# Side-chain swaps in a minibinder against a DUF6883 protein

The target is a bacterial DUF6883 domain-containing protein.

Target sequence: MPNASEAEVPEAKIVRYLLNPNHRSGKSKAQFFLRHGFRSEEWAKLATALLQHASENEVTRREPTPLGERFVIDGLIALADGSTAMLRVVWFIETGETIARLATAYPVRSKRTTQ

Starting binder sequence: QEEAREERRRQKFRQFMAAFQQFLQMRRQGEGEEEGELEAQMDIIMDYFYNHLSGLFSPEEFFELFSQNFGPEEVQLFRDYINEYFGDFFFANQ

Modelled complex:
């Protein structure tokens, strides 16, 4: 992902979406992160974990949109409760910009290797 | 200066429309079975709308243009997402 060290994780994306169990589209994501020890008052812990995930993993795929380019990164993440999960994180670089911003993040399961 | 502003308004709206059409195509083709990818696309559209359109259009102007390009079902779908992401904020501040 271009300029991964400068990627942005807005507080609003963490607090109002990824850690908000009342967000209809993000409810299951919020339940996952909250269950694993992340807290809204400590939103920076999740932001730091997502930035580390982006720095340690290769881009799985790049997907063009009319608004810019999505970067999908699949990789293991250490959660706030000490457990580990396979996490898909989607970053977005808007057309004409150079810095990625967090779009979404959610756990994924591999069905291709084992049960 | 005024012509440049109006051209920016038109360009931003066209870019939004193209992205929303792509979302509808993804949804229709069954790509929505990967819930996360459909949600990622809508999240990008909502961020773009908030950052680039909400300050350039009143709600009335926006939905007038939107309804000229999309049918009633698509208009209602977008209203539902606006309410989900922003609650009544977008409408209540008008």
């Amino acid at each position: 992902m271009p300029n991964a060290s400068e990627a942005e994780v807005p507080e609003a994306k963490i607090v109002r979406y990824l850690l908000n169990p009342n967000h209809r589209s993000g409810k299951s994501k919020a339940q996952f992160f909250l269950r694993h020890g992340f807290r809204s008052e400590e939103w920076a812990k999740l932001a730091t974990a997502l930035l580390q995930h982006a720095s340690e993993n290769e881009v799985t795929r790049r997907e063009p949109t009319p608004l810019g380019e999505r970067f999908v990164i699949d990789g293991l993440i250490a959660l706030a409760d000490g457990s580990t999960a396979m996490l898909r994180v989607v970053w977005f670089i808007e057309t004409g910009e150079t810095i990625a911003r967090l779009a979404t993040a959610y756990p994924v399961r591999s069905k291709r290797t084992t049960q | 200066q005024e012509e440049a502003r109006e051209e920016r308004r038109r360009q931003k709206f066209r870019q939004f429309m193209a992205a929303f059409q792509q979302f509808l195509q993804m949804r229709r083709q069954g790509e929505g079975e990967e819930e996360g990818e459909l949600e990622a696309q809508m999240d990008i559209i909502m961020d773009y709308f908030y950052n680039h359109l909400s300050g350039l259009f009143s709600p009335e102007e926006f939905f007038e243009l939107f309804s000229q390009n999309f049918g009633p079902e698509e208009v209602q779908l977008f209203r539902d997402y606006i309410n989900e992401y922003f609650g009544d904020f977008f409408f209540a501040n008008q």

All structures and binding outcomes here are computed predictions, not measurements.

## Y48->F

If Y48->F goes ahead, the reference, initially the starting binder, is predicted to be matched in binding. Y48, in the binder's second helix, rests against L67 in a target loop. Phenylalanine keeps this contact and also meets target E94, so the hydroxyl appears dispensable here. The reference stands, as it does whenever a variant only ties.

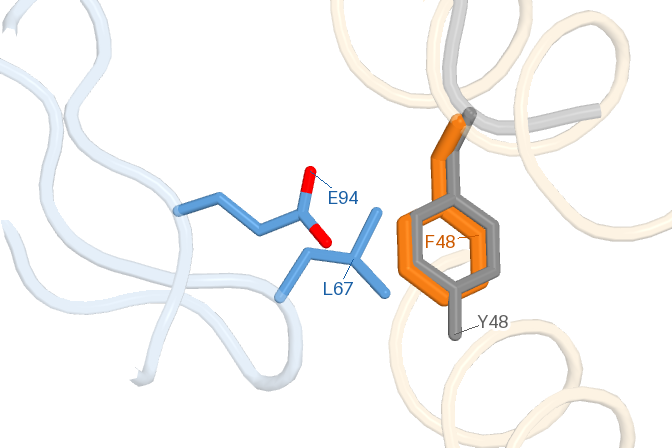
Y48->F beside target L67 and E94, with the old side chain gray, the new one orange and target residues blue. Only one of the repeated predictions is pictured each time, with dashes for its possible hydrogen bonds; a bond that most other predictions lack is treated as absent in the text.

## Y48->N

For the Y48->N variant, the interface is predicted to bind about the same. The smaller, polar asparagine still reaches target L67, although binder Q22 loses contact with target P66. An aromatic ring seems unnecessary at position 48. The swap is not kept.

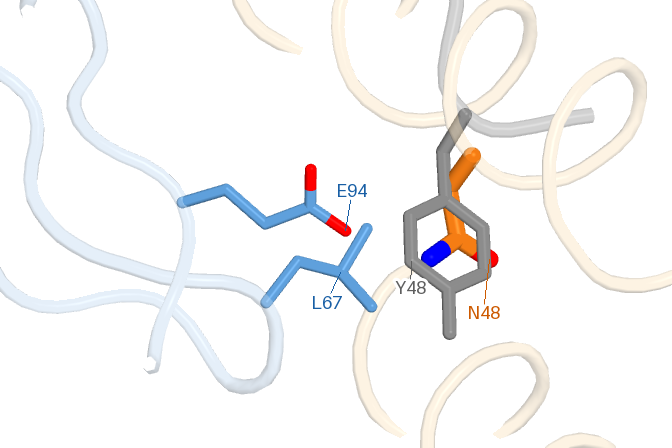
Y48->N beside target L67 and E94.

## Y48->A

Y48->A is a predicted loss for binding. Alanine still touches target L67, and binder E37 gains a backbone hydrogen bond to target Y106. Since phenylalanine and asparagine are tolerated, a lone methyl group probably fills too little space. Y48 stays.

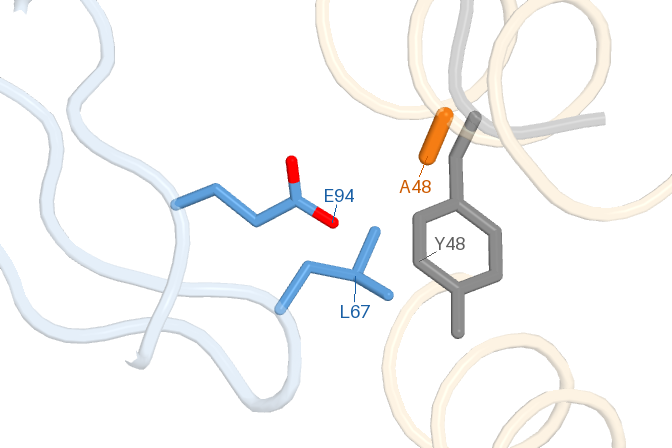
Y48->A beside target L67 and E94.

## E37->K

Relative to the reference, E37->K makes a poorer binder in the prediction. E37, in helix 2, forms salt bridges with R61 and R88 on the target's strands, despite lying near target E63. Lysine gives these up and only grazes target E63, R70 and Y106. A positive charge probably suits this arginine-rich patch badly, and E37 stays.

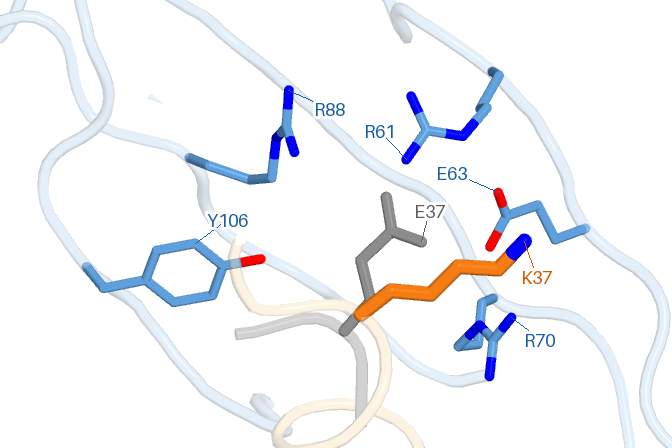
E37->K among target R61, E63, R70, R88 and Y106.

## E37->Q, H52->F and E84->A

Once E37->Q, H52->F and E84->A are made, the predicted interaction is severely undermined. The variant cannot be placed reliably on the target, so its contacts are unknown. The swaps remove E37's charge, H52's hydrogen-bonding group facing target E94, and the helix 4 carboxylate that bonds to target S25. No single swap can be blamed, and none is kept.

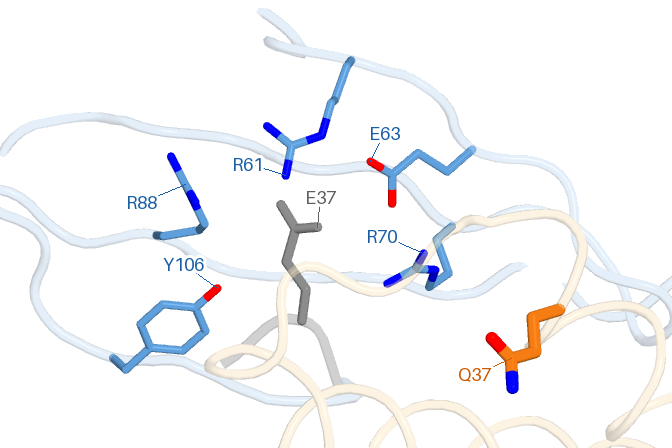
E37->Q, with the variant laid onto the earlier design's pose, among target R61, E63, R70, R88 and Y106.

## Q15->I

If Q15->I goes ahead, the reference is expected to bind about as well as the variant. In helix 1, glutamine and isoleucine alike only skim target P66 and L67, so the added hydrophobicity probably finds little to bury. Elsewhere, binder D47 loses its salt bridge to target K13. The reference is unchanged.

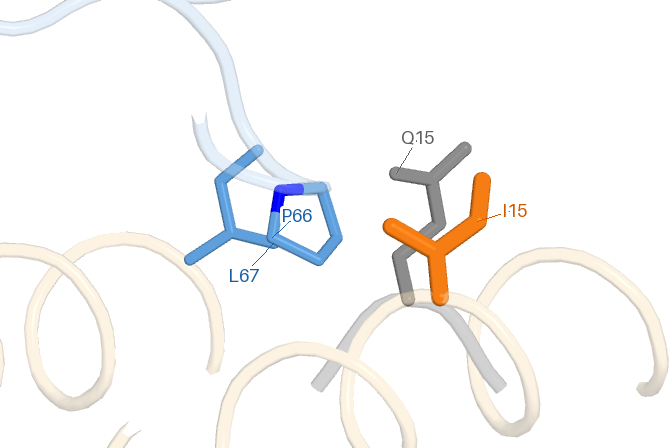
Q15->I near target P66 and L67.

## Q22->S and I45->Y

For the variant with Q22->S and I45->Y, predicted binding is essentially unchanged. Serine in helix 1 largely withdraws from target P66, while tyrosine in helix 2 settles against target L67, which isoleucine scarcely reaches. Binder A40 loses contact with target V90, and binder E84 its hydrogen bond to target S25. Gains and losses may cancel; neither swap is kept.

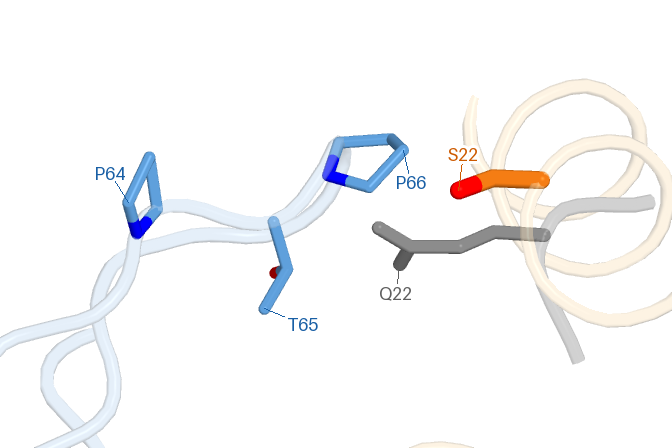
Q22->S near target P64, T65 and P66.

## E39->Q, Y81->R and E84->P

Together, E39->Q, Y81->R and E84->P are predicted to be binding-neutral. Glutamine in helix 2 forfeits E39's salt bridge to target K29. In helix 4, position 81 remains marginal to target S25, and proline retains contact with target R24 but not H23 or S25. Binder D43 newly meets target Y17. The lost contacts seem expendable in this combination, and the reference stands.

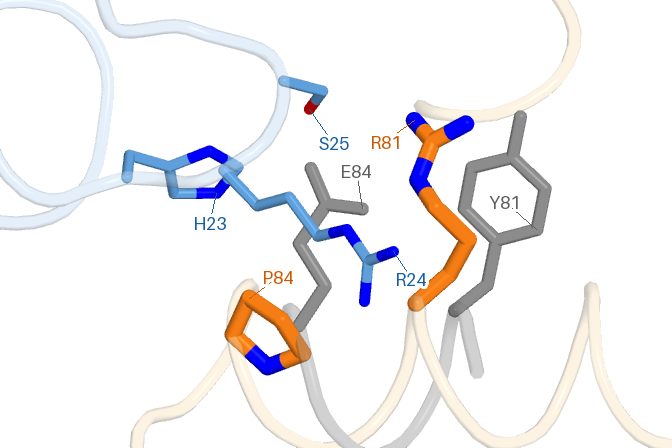
E84->P and Y81->R beside target H23, R24 and S25.

## N51->L

Relative to the reference, N51->L makes a much poorer predicted binder. N51, in helix 2, only brushes target R101, and the variant has no dependable bound structure. Leucine may be unwelcome beside charged target residues, but so faint an original contact does not explain a loss this large. The swap is discarded.

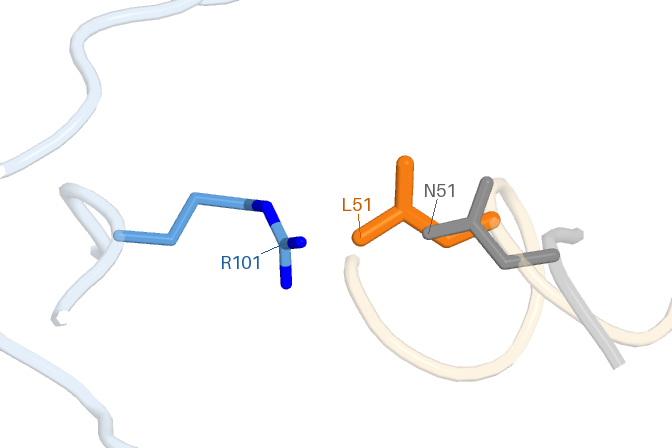
N51->L near target R101.

## I45->F

Once I45->F is made, the modelled interaction is undermined. Phenylalanine engages target L67 no better than isoleucine, while binder Q22 loses target P66 and binder E84 its hydrogen bond to target S25. Ring size alone is an unlikely cause, since tyrosine is tolerated here alongside Q22->S. I45 stays.

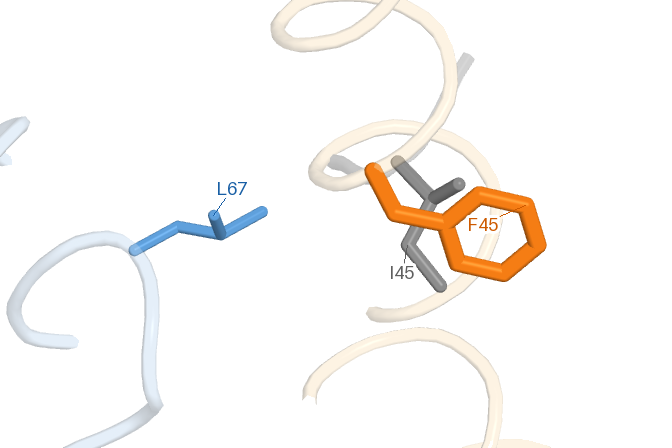
I45->F near target L67.

## E37->D

If E37->D goes ahead, the reference is predicted to remain the better binder. Aspartate preserves the salt bridges to target R61 and R88 and still lies near target E63, so the contacts do not explain the loss. The shorter side chain may meet the arginines with poorer geometry. E37 is retained.

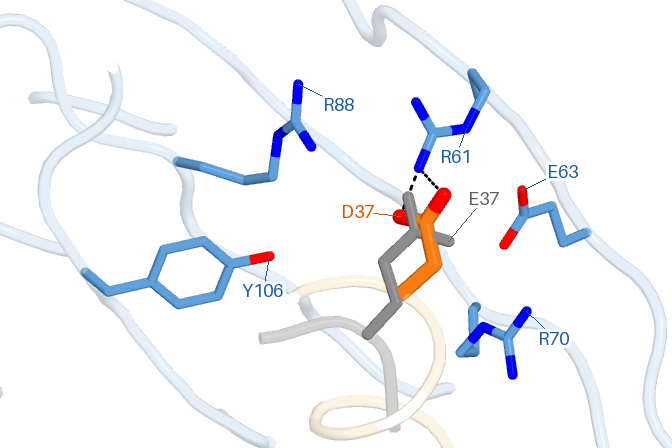
E37->D among target R61, E63, R70, R88 and Y106.

## F16->Y and F86->A

For the variant with F16->Y and F86->A, the interface is predicted to bind better. Position 16, in helix 1, only grazes target L67 with either ring, and loop position 86 has no persistent target contact before or after. Binder E37 gains a backbone hydrogen bond to target Y106, but that also appears with the unfavorable Y48->A. The benefit may be indirect and cannot be assigned to either swap. This variant becomes the reference.

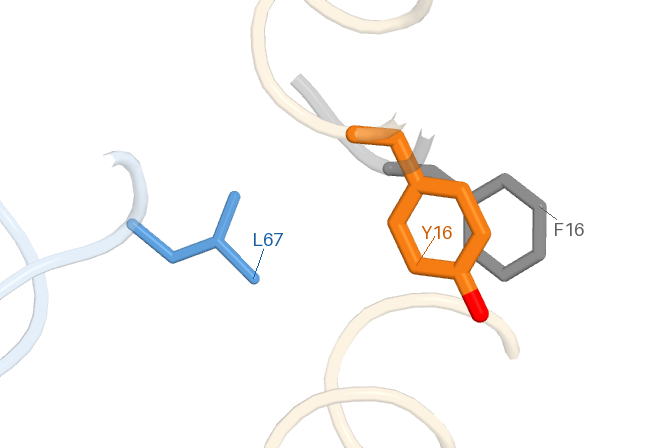
F16->Y near target L67.

## N51->R

N51->R is a predicted gain for binding. Where asparagine hardly reaches the target, arginine forms a salt bridge with target E94 and lies against target R101, despite their like charges. Elsewhere, binder D43 replaces D47 as the partner of target K13 and loses a hydrogen bond to target Y17, while binder F89 leaves target R16. A long, positive side chain can pair with E94 as leucine cannot, which plausibly explains their opposite outcomes. R51 joins the reference.

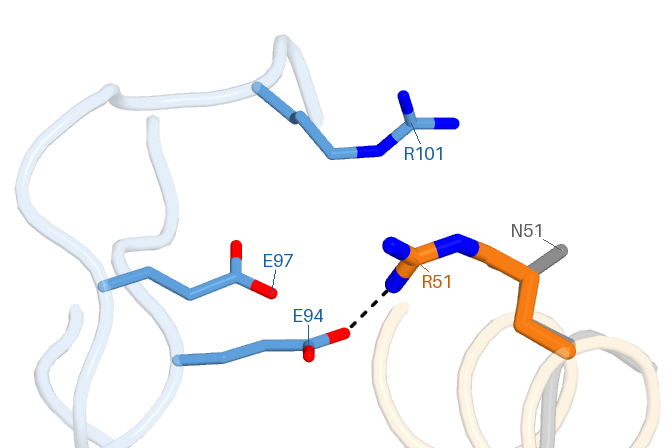
N51->R among target E94, E97 and R101.

## M46->A and Y48->F

Relative to the reference, M46->A with Y48->F makes a far poorer predicted binder. Position 48 touches target L67 and E94 with either ring, and position 46, also in helix 2, has no lasting target contact, so the contacts offer no explanation. M46 may support the binder's own fold, although Y48->F could also matter more in this background. Both swaps are dropped.

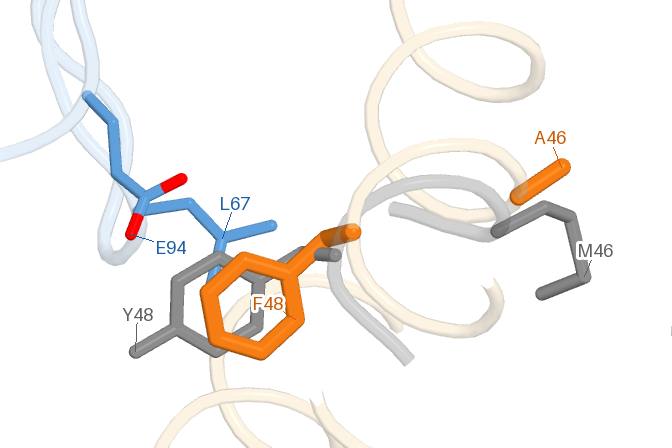
Y48->F and M46->A, with target L67 and E94.

## Y16->F and Y48->F

Once Y16->F and Y48->F are made, the interaction is predicted to weaken. Each ring loses its hydroxyl but keeps its contacts: position 16 faintly with target L67, position 48 with L67 and E94. Binder Q41 loses its hydrogen bond to target R70, which instead bonds to binder E37's backbone. The result fits a useful role for Y16 without isolating it, and both tyrosines stay.

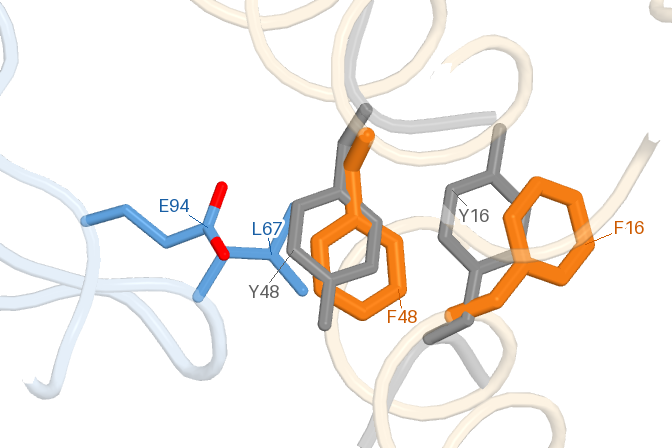
Y48->F and Y16->F beside target L67 and E94.

## A40->S and Q41->K

If A40->S and Q41->K go ahead, the reference is predicted to be much the better binder. In helix 2, serine trades alanine's nonpolar contact with target V90 for a hydrogen bond to target R70. Lysine gains a salt bridge to target E63, but replaces Q41's hydrogen bond to R70 with a like-charge contact. Binder D43 also loses target K13. Lost packing and repulsion may both contribute, and neither swap is kept.

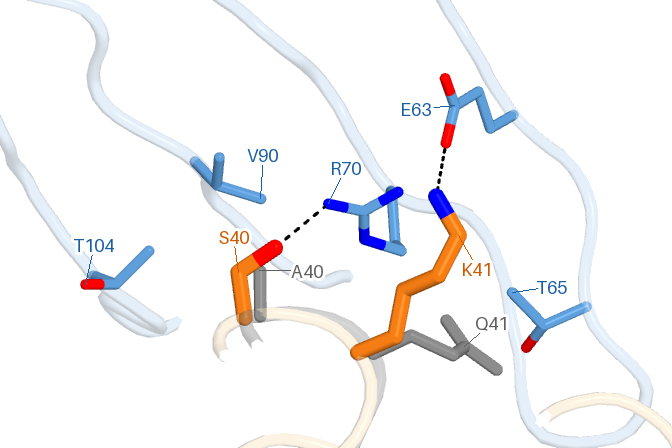
A40->S and Q41->K among target E63, T65, R70, V90 and T104.

## G36->D, D43->V and H52->T

For the variant with G36->D, D43->V and H52->T, the interface is predicted to bind better. All three lie in helix 2. Where glycine offers almost no contact, aspartate pairs with target K29 and rests against target Y106. Valine exchanges D43's salt bridge to target K13 for packing against target Y17 and A103, while binder D47 regains K13. Threonine preserves the hydrogen bond to target E94. Charge pairing and nonpolar burial plausibly combine, but no swap is isolated. All three are carried forward.

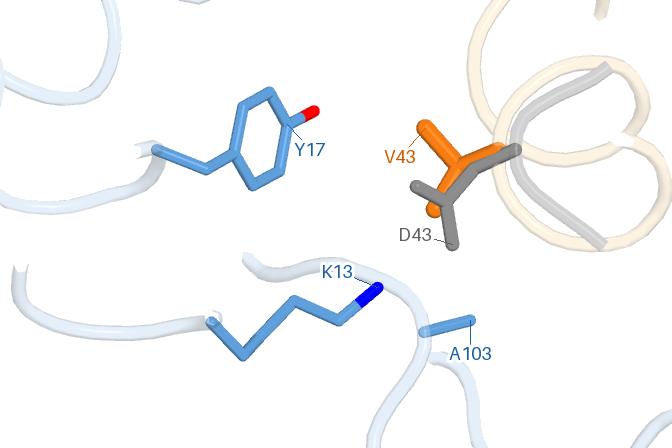
D43->V among target K13, Y17 and A103.

## The resulting design

The best design carries F16->Y, G36->D, D43->V, N51->R, H52->T and F86->A. It is predicted to bind far better than the starting binder, with a confidently modelled interface.

Final binder sequence: QEEAREERRRQKFRQYMAAFQQFLQMRRQGEGEEEDELEAQMVIIMDYFYRTLSGLFSPEEFFELFSQNFGPEEVQLFRDYINEYAGDFFFANQ

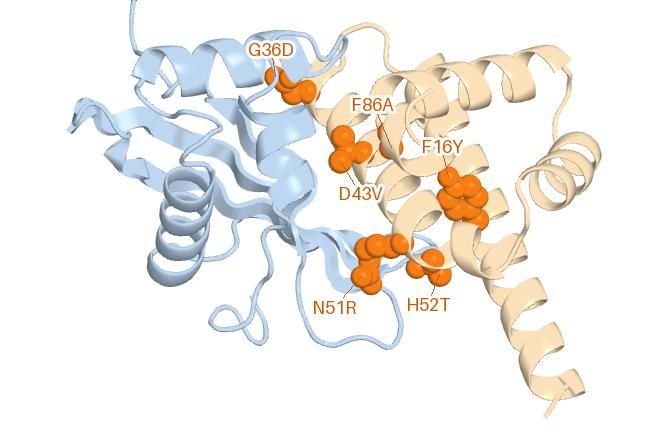
The whole final complex, with the target pale blue, the binder pale orange and side chains that differ from the start as orange spheres.

## What the target wants from a binder

The predictions favor an interface carried by binder helix 2. At one end, glutamate at 37 meets target R61, R70 and R88, with acidic D36 and E39 facing target K29 and neutral Q41 bonding to R70. In the middle, nonpolar V43 and I44 cover target Y17, F92 and A103, while D47 pairs with target K13. Farther along, position 48 favors something larger than alanine against target L67. Arginine at 51 reaches target E94 and E97, and a hydrogen-bonding residue at 52 also meets E94.

On the flanks, binder Y16, A18 and A19 lie against the target's P66–L67 loop, and binder E84 and Y85 meet its H23–S25 loop, although E84 appears replaceable.

The predictions disfavor lysine or aspartate at 37, phenylalanine at 45, alanine at 48 and leucine at 51. They also argue against A40->S with Q41->K, the combination of E37->Q, H52->F and E84->A, and Y48->F paired with either M46->A or Y16->F.